Engineer: The target is glutaredoxin 1 from Alphaproteobacteria, and the binder is a nanobody, numbered sequentially along its chain.

Target: MYDIYTRPNCVWCVRAKDLLSRKGIKFNDLDITNDDLRNDLKSKAPGIKTIPQIFMNGKRIGDYNDLVEHLKITNKI

Starting design: DVQLQESGGGSVQAGGSLTLSCTASGLTVKEYLMGWYRQAPGKERELIATIIDDEFTNYKDSVQGRFIITRDNTGDNTKSTVTLQMNRLKPEDTAVYYCNTEPYSSGEETWGQGTRVTVSS

In silico complex, binder last:
Amino acid sequence: MYDIYTRPNCVWCVRAKDLLSRKGIKFNDLDITNDDLRNDLKSKAPGIKTIPQIFMNGKRIGDYNDLVEHLKITNKI
Amino acid sequence: DVQLQESGGGSVQAGGSLTLSCTASGLTVKEYLMGWYRQAPGKERELIATIIDDEFTNYKDSVQGRFIITRDNTGDNTKSTVTLQMNRLKPEDTAVYYCNTEPYSSGEETWGQGTRVTVSS
């Protein structure tokens, strides 16, 4: 299960969700304008400077660039 | 209405540096996205760098480590200036560079007229 921490006005967030949707991959959109979700993200990935942040089964994949690389490696199989 | 003015384009040899600036005026919101796109001849416009609320900076992988986006929001301004420092330029960086903004409250994009960057081998 993919979890994506996003925010409004985030073109990389839109691209990440589009990429997953086009591959038929289900995900949860976790909008960090909700303070509980922002605090959850800070706990899981302190000090990050990029958005979105993508997790798979609780393991951090990274930002959009990392997601692209991850999908190249895993979904080619 | 938001007005965008790009500057800093020009010609440079490969390995050189350029600094692009984009001044946004007419913004009334505290939070917004500012970004740089580029369009090479015969190619689609591509997103290369963004800064959101001075908190998040993202880069396209092909420019990461070479380009640096920063924003100057002085306490006295009704204007915001975003700078793209471009280092170690390559001929493939030749393009028209556009800045763009999407204010948080409106969601409506605004684009500059573009500034041309030419990198000679």
């Amino acid at each position: 299960m993919y979890d994506i921490y996003t925010r409004p006005n985030c073109v990389w967030c839109v691209r990440a969700k589009d990429l997953l949707s086009r591959k038929g991959i289900k995900f949860n959109d976790l909008d960090i304008t909700n303070d509980d979700l922002r605090n959850d993200l800070k706990s899981k990935a302190p000090g990050i400077k990029t958005i979105p942040q993508i997790f798979m089964n609780g393991k951090r994949i990274g930002d959009y660039n990392d997601l692209v690389e991850h999908l190249k490696i895993t979904n080619k199989i | 209405d938001v007005q965008l003015q790009e500057s800093g384009g020009g010609s440079v040899q490969a390995g050189g540096s350029l600094t692009l600036s984009c001044t946004a005026s007419g913004l009334t919101v505290k939070e917004y996205l500012m970004g740089w796109y580029r369009q090479a001849p015969g190619k689609e416009r591509e997103l290369i760098a963004t800064i959101i609320d001075d908190e998040f900076t993202n880069y396209k992988d092909s420019v990461q480590g070479r380009f640096i986006i920063t924003r100057d929001n002085t306490g006295d301004n009704t204007k915001s200036t975003v700078t793209l420092q471009m280092n170690r330029l390559k001929p493939e960086d030749t393009a028209v560079y556009y800045c763009n903004t999407e204010p948080y409250s409106s969601g409506e994009e605004t684009w500059g007229q573009g500034t041309r960057v030419t990198v000679s081998s």

How does it sit?

Analyst: Every structure and binding outcome here is a model's prediction rather than a measurement. The binder's CDR2 lies across the target's Arg7, Trp12 and the loop from Lys49 to Ile51, with salt bridges to Arg7 and Arg38. CDR3 meets target Pro8 and Asn9, while framework Leu47 rests against the target helix bearing Val11, Trp12 and Arg15.

Engineer: What happens with binder Ile52 to Glu and Tyr59 to His, both in CDR2?

Analyst: The calculation strongly disfavors this mutant and finds no reliable pose. Ile52 packs against target Arg7 and Cys10, where a partly buried charge may be costly. Tyr59 bonds to target Asn65 through its backbone, which histidine could also do, but the mutations are not separated.

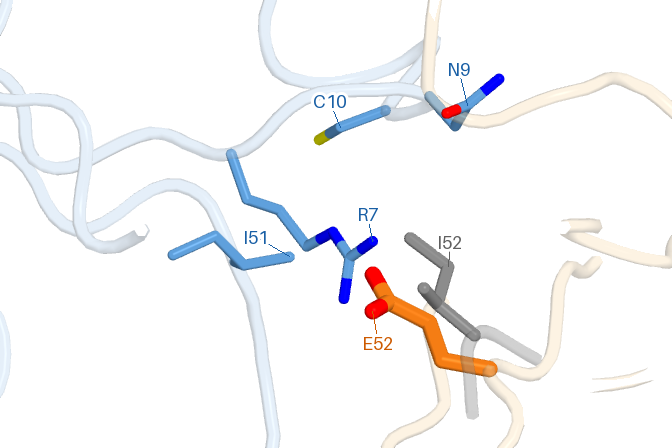
Ile52 to Glu, overlaid on the earlier pose near target Arg7, Asn9, Cys10 and Ile51, with the old side chain gray, the new orange and target residues blue. Each close-up shows one of several predicted models, with close polar atoms joined by dashes; the text counts only contacts that most of the models share.

Engineer: And Leu33 to Ile in CDR1, with Tyr104 to Trp in CDR3?

Analyst: That is computed to be very unfavorable, with no dependable placement. Leu33 only grazes target Asn9, Cys10 and Val11, while Tyr104 rests on Pro8 and Asn9. The contacts don't explain why such conservative changes cost so much.

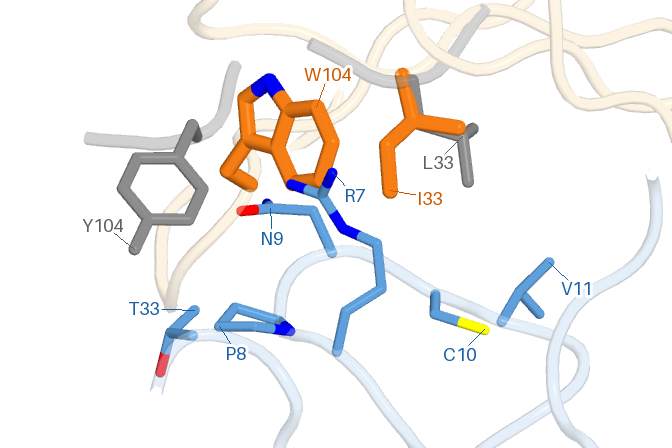
Leu33 to Ile and Tyr104 to Trp, overlaid on the earlier pose near target Arg7 through Val11 and Thr33.

Engineer: How about Thr57 to Leu and Asn58 to Leu in CDR2?

Analyst: They are heavily disfavored by the calculation, leaving the pose uncertain. Thr57 pairs backbone to backbone with target Lys49. Asn58 lies against target Trp12 and Thr50 and hydrogen-bonds to the Ile51 backbone, a bond that a leucine side chain cannot make.

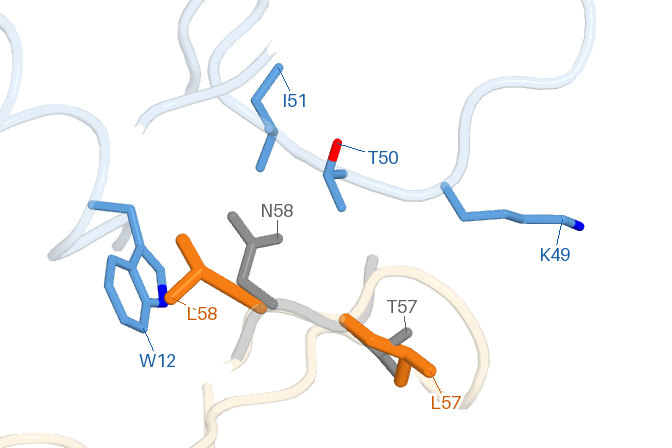
Thr57 to Leu and Asn58 to Leu, overlaid on the earlier pose near target Trp12, Lys49, Thr50 and Ile51.

Engineer: What of Asp53 to Gly with Phe56 to Asp, in the same loop?

Analyst: This is computed to be highly unfavorable, and no convincing complex emerges. Glycine gives up the salt bridge to target Arg7. Aspartate replaces a ring nestled among target Arg7, Ile32, Lys49, Thr50 and Ile51 with a small charged group. Either loss could matter.

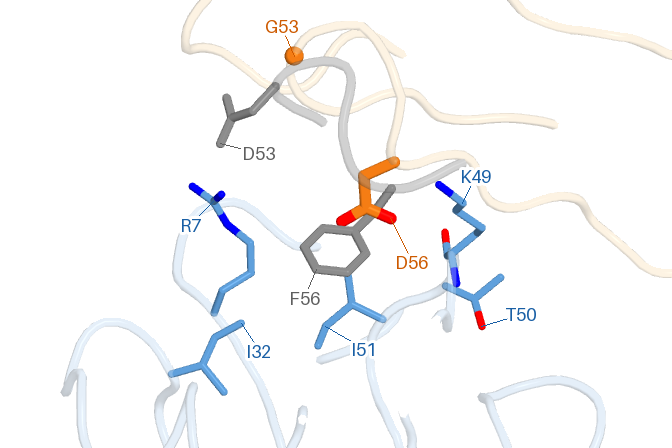
Asp53 to Gly and Phe56 to Asp, overlaid on the earlier pose near target Arg7, Ile32 and Lys49 through Ile51.

Engineer: Suppose Ile52 goes to Ala and Tyr104 to Thr?

Analyst: The calculation strongly disfavors that, without settling on a pose. Both side chains shrink, probably thinning the packing along the target loop from Arg7 to Cys10.

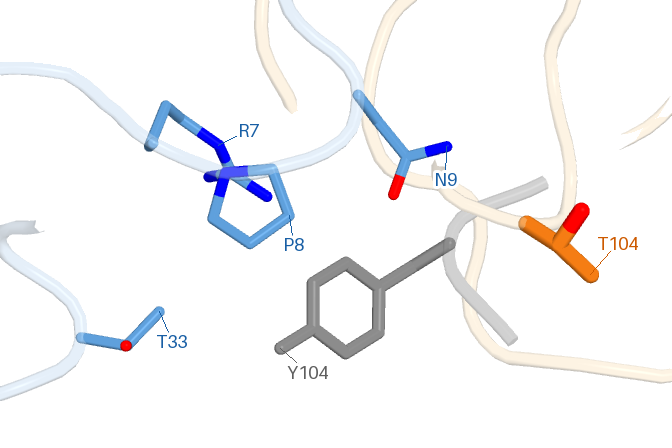
Tyr104 to Thr, overlaid on the earlier pose near target Arg7, Pro8, Asn9 and Thr33.

Engineer: And Ile52 to Asn with Glu55 to Trp, both in CDR2?

Analyst: The pair is computed to be very unfavorable, again with no trustworthy pose. Asparagine puts a polar group where isoleucine packs on target Cys10, and tryptophan cannot keep the salt bridge to target Arg38.

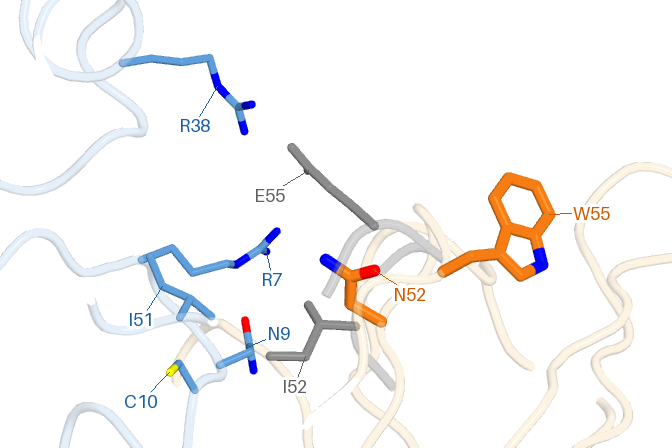
Ile52 to Asn and Glu55 to Trp, overlaid on the earlier pose near target Arg7, Asn9, Cys10, Arg38 and Ile51.

Engineer: What does Leu33 to Gly do alongside Gly107 to Leu in CDR3?

Analyst: It is disfavored by the calculation. Both original residues brush target Asn9, and neither replacement holds a lasting contact. Binder Pro103 now packs on Asn9, but Glu102 loses its backbone bond there and Tyr104 leaves target Pro8 and Asn9, suggesting that CDR3 shifts.

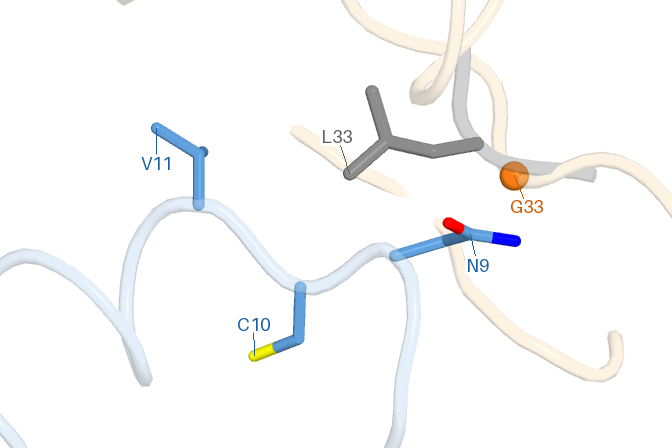
Leu33 to Gly beside target Asn9, Cys10 and Val11.

Engineer: How do Phe56 to His and Asn58 to Lys fare?

Analyst: The calculation disfavors them severely and cannot place the binder with confidence. Histidine is smaller and more polar than the ring lying on target Ile32 and Ile51. Lysine may be too long to reproduce asparagine's bond to the Ile51 backbone.

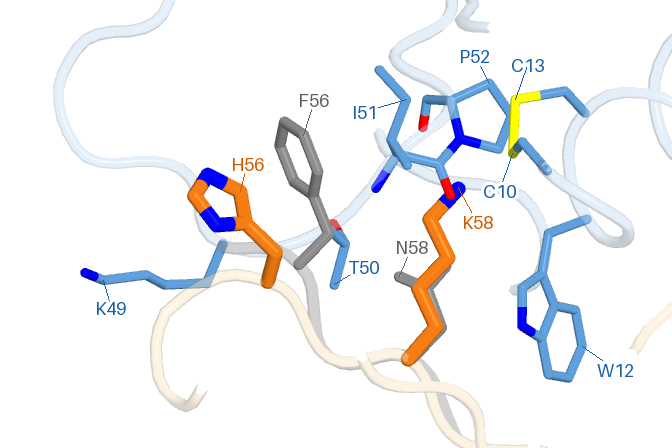
Phe56 to His and Asn58 to Lys, overlaid on the earlier pose near target Cys10, Trp12, Cys13 and Lys49 through Pro52.

Engineer: What about Thr57 to Ser, with Ser106 to Thr in CDR3?

Analyst: This mutant is computed to be unfavorable, so the start remains the running best. Ser57 keeps the backbone bond with target Lys49, and neither residue at binder position 106 engages the target steadily. The contacts offer no explanation.

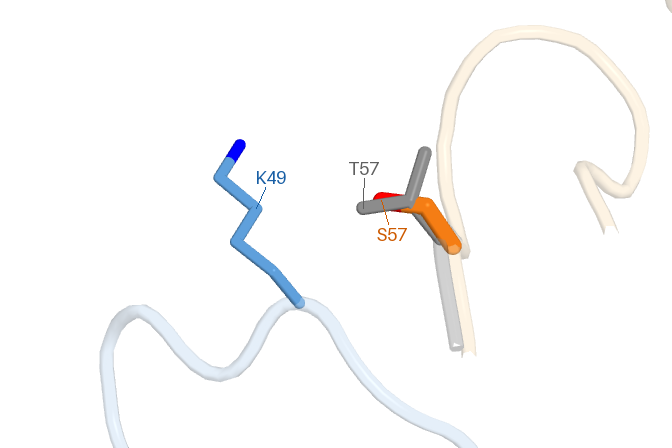
Thr57 to Ser beside target Lys49.

Engineer: And Glu102 to Gln with Pro103 to Asp, in CDR3?

Analyst: The calculation favors them, and both carry forward into a new running best. Each position keeps its backbone bond to target Asn9, and Gln102 still packs there, although binder Tyr104 no longer does. With no contact gained, the cause is unclear, though moving the negative charge or freeing the backbone from proline might contribute.

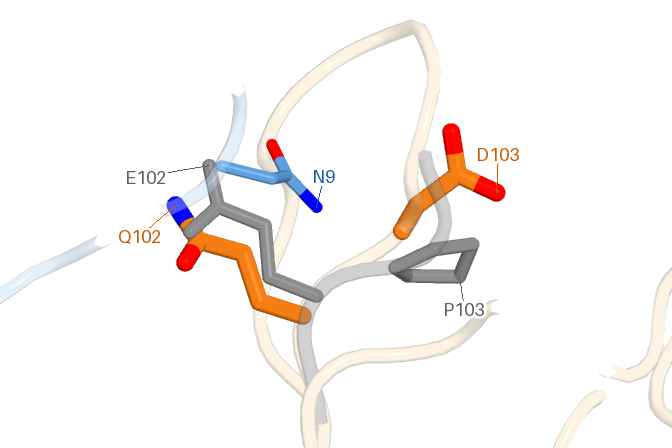
Glu102 to Gln and Pro103 to Asp beside target Asn9.

Engineer: On that design, what do Leu33 to Asp and Thr57 to Ser give?

Analyst: They are computed to be about neutral, so neither is kept. Asp33 trades leucine's glancing contacts for a salt bridge with target Arg7, and Ser57 retains its bond to target Lys49. Binder Ile52 and Phe56 leave Arg7 while Tyr104 settles on it. Ile52 also gains target Ile51, and Asp53 gains target Arg38. These gains and losses may cancel.

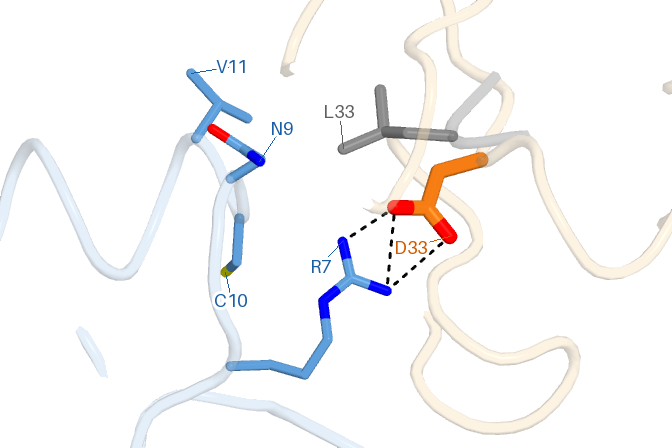
Leu33 to Asp beside target Arg7, Asn9, Cys10 and Val11.

Engineer: How about Thr57 to Ser with Tyr104 to Trp?

Analyst: This is strongly disfavored by the calculation. Ser57 still bonds to target Lys49, and Trp104 packs on target Arg7, Pro8 and Asn9, where tyrosine now only skims Arg7 and Asn9. The added contact leaves the drop unexplained.

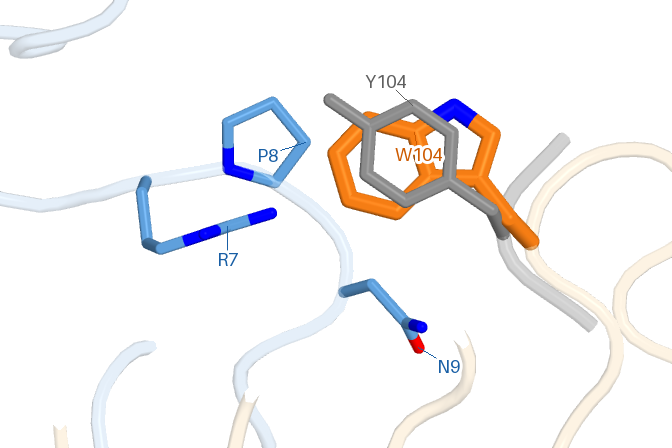
Tyr104 to Trp beside target Arg7, Pro8 and Asn9.

Engineer: And Leu33 to Asp with Tyr104 to Trp?

Analyst: That combination is computed to be favorable and becomes the running best. Asp33 forms its salt bridge with target Arg7. Trp104 packs on target Arg7, Pro8 and Thr33, and its backbone bonds to Asn9, as does that of binder Ser105. Ile52 and Phe56 again leave Arg7, with Ile52 reaching target Ile51 and Asp53 reaching Arg38.

Neither mutation gives a gain with its earlier partners, so they may cooperate, the aspartate holding Arg7 where the broad indole ring can cover it. That is an inference, since neither appears alone.

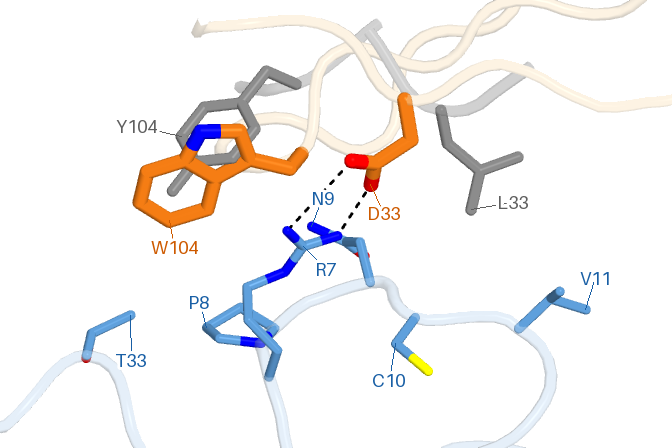
Leu33 to Asp and Tyr104 to Trp beside target Arg7 through Val11 and Thr33.

Engineer: From there, what about Glu55 to Arg and Trp104 to Val?

Analyst: The calculation heavily disfavors this mutant, and its pose is unresolved. Glu55 by now pairs with target Arg38 and Lys42, which would probably repel an arginine. Valine also lacks tryptophan's reach across target Arg7, Pro8 and Thr33.

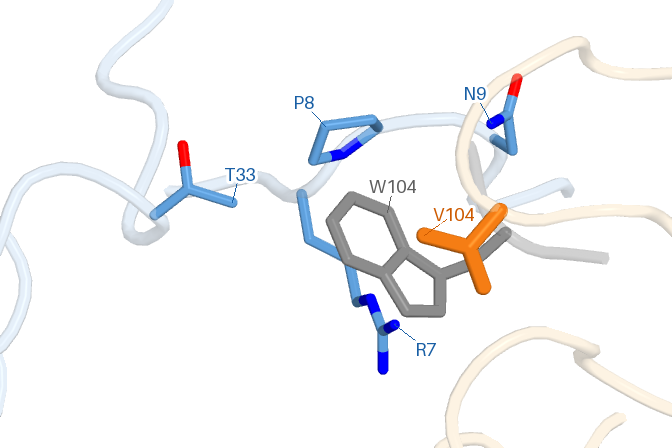
Trp104 to Val beside target Arg7, Pro8, Asn9 and Thr33.

Engineer: And Asp53 to Trp with Asn58 to Tyr?

Analyst: These are computed to be highly unfavorable, with no credible pose. Tryptophan forfeits the salt bridges to target Arg7 and Arg38. Tyrosine may crowd the space by target Trp12 and Thr50, where asparagine reaches the Ile51 backbone.

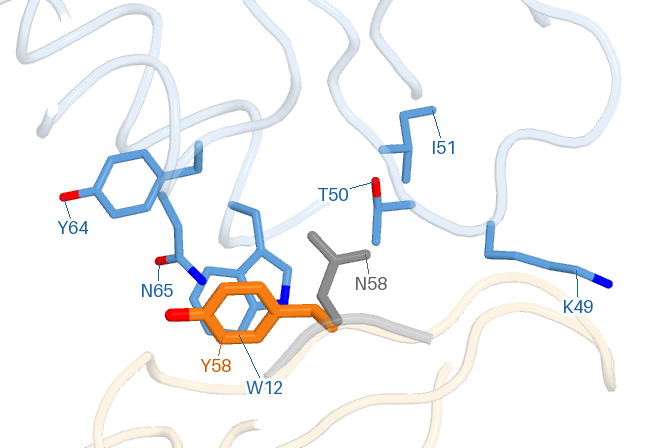
Asn58 to Tyr, overlaid on the earlier pose near target Trp12, Lys49 through Ile51, Tyr64 and Asn65.

Engineer: What comes of Thr57 to Ser with Asp103 to His?

Analyst: The mutant is favored by the calculation, and both mutations join the running best. Ser57 keeps the bond to target Lys49, while His103, like the aspartate it replaces, only brushes target Asn9. Binder Gln102 gains packing on Asn9, and Trp104 loses target Pro8. These shifts hardly explain the gain, and serine's mixed showing elsewhere argues against crediting it alone.

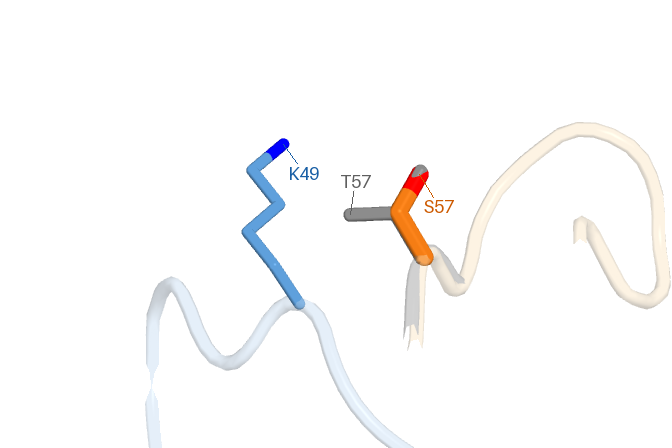
Thr57 to Ser beside target Lys49.

Engineer: And Asp33 to Ser with Phe56 to Tyr?

Analyst: That is computed to be very unfavorable. Ser33 loses the salt bridge to target Arg7 and merely grazes Asn9. Binder Trp104 slips from Arg7 to Asn9, Ile52 loses target Ile51, and Asp53 loses target Arg38. This fits the idea that Asp33 organizes the patch, but Tyr56 also drops phenylalanine's contact with target Ile48 and may share the cost.

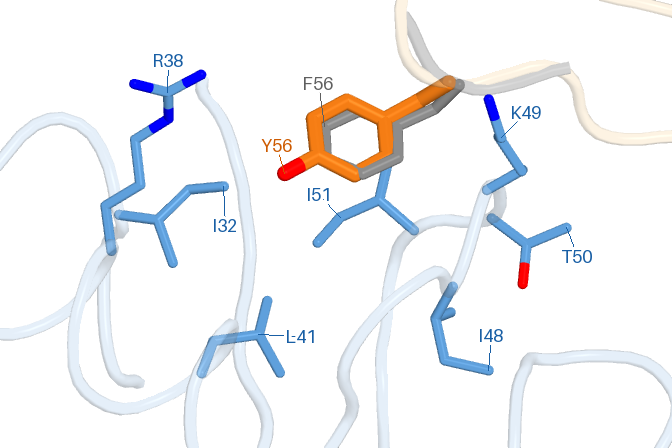
Phe56 to Tyr beside target Ile32, Arg38, Leu41 and Ile48 through Ile51.

Engineer: Which design is best overall?

Analyst: The one carrying Asp33, Ser57, Gln102, His103 and Trp104. The calculation favors it greatly over the start and models its interface confidently.

Final design: DVQLQESGGGSVQAGGSLTLSCTASGLTVKEYDMGWYRQAPGKERELIATIIDDEFSNYKDSVQGRFIITRDNTGDNTKSTVTLQMNRLKPEDTAVYYCNTQHWSSGEETWGQGTRVTVSS

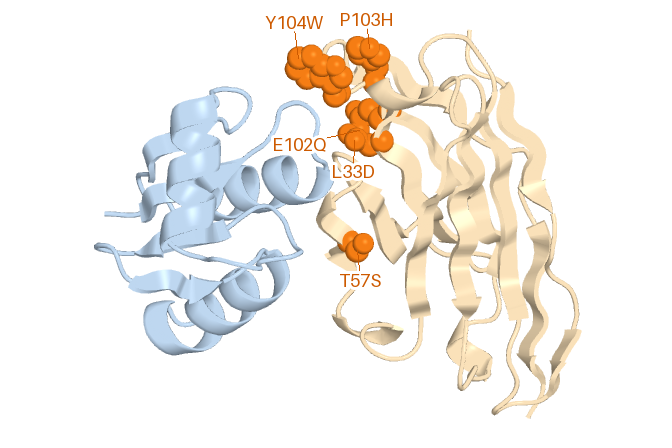
The whole final complex, with the target pale blue, the binder pale orange and side chains that differ from the start as orange spheres.

Engineer: So what does this target want from a binder?

Analyst: The predictions favor acids at binder positions 33, 53 and 55, facing the target's Arg7, Arg38 and Lys42. They favor nonpolar packing from Ile52 on target Cys10 and Ile51, and from Phe56 against target Ile32 and Ile48 through Ile51. Position 58 suits a compact amide that reaches the Ile51 backbone, and position 104 suits tryptophan when Asp33 accompanies it.

Backbone bonds from binder positions 57, 59, 104 and 105 hold target Lys49, Asn65 and Asn9. Binder Leu47 and Thr50 cover target Trp12, though no mutant probes them.

Since the mutations all come in pairs, single-position rules are tentative. Still, the predictions argue against removing or reversing those acids, making positions 52 or 56 smaller or more polar, enlarging position 58, and shrinking the ring at position 104.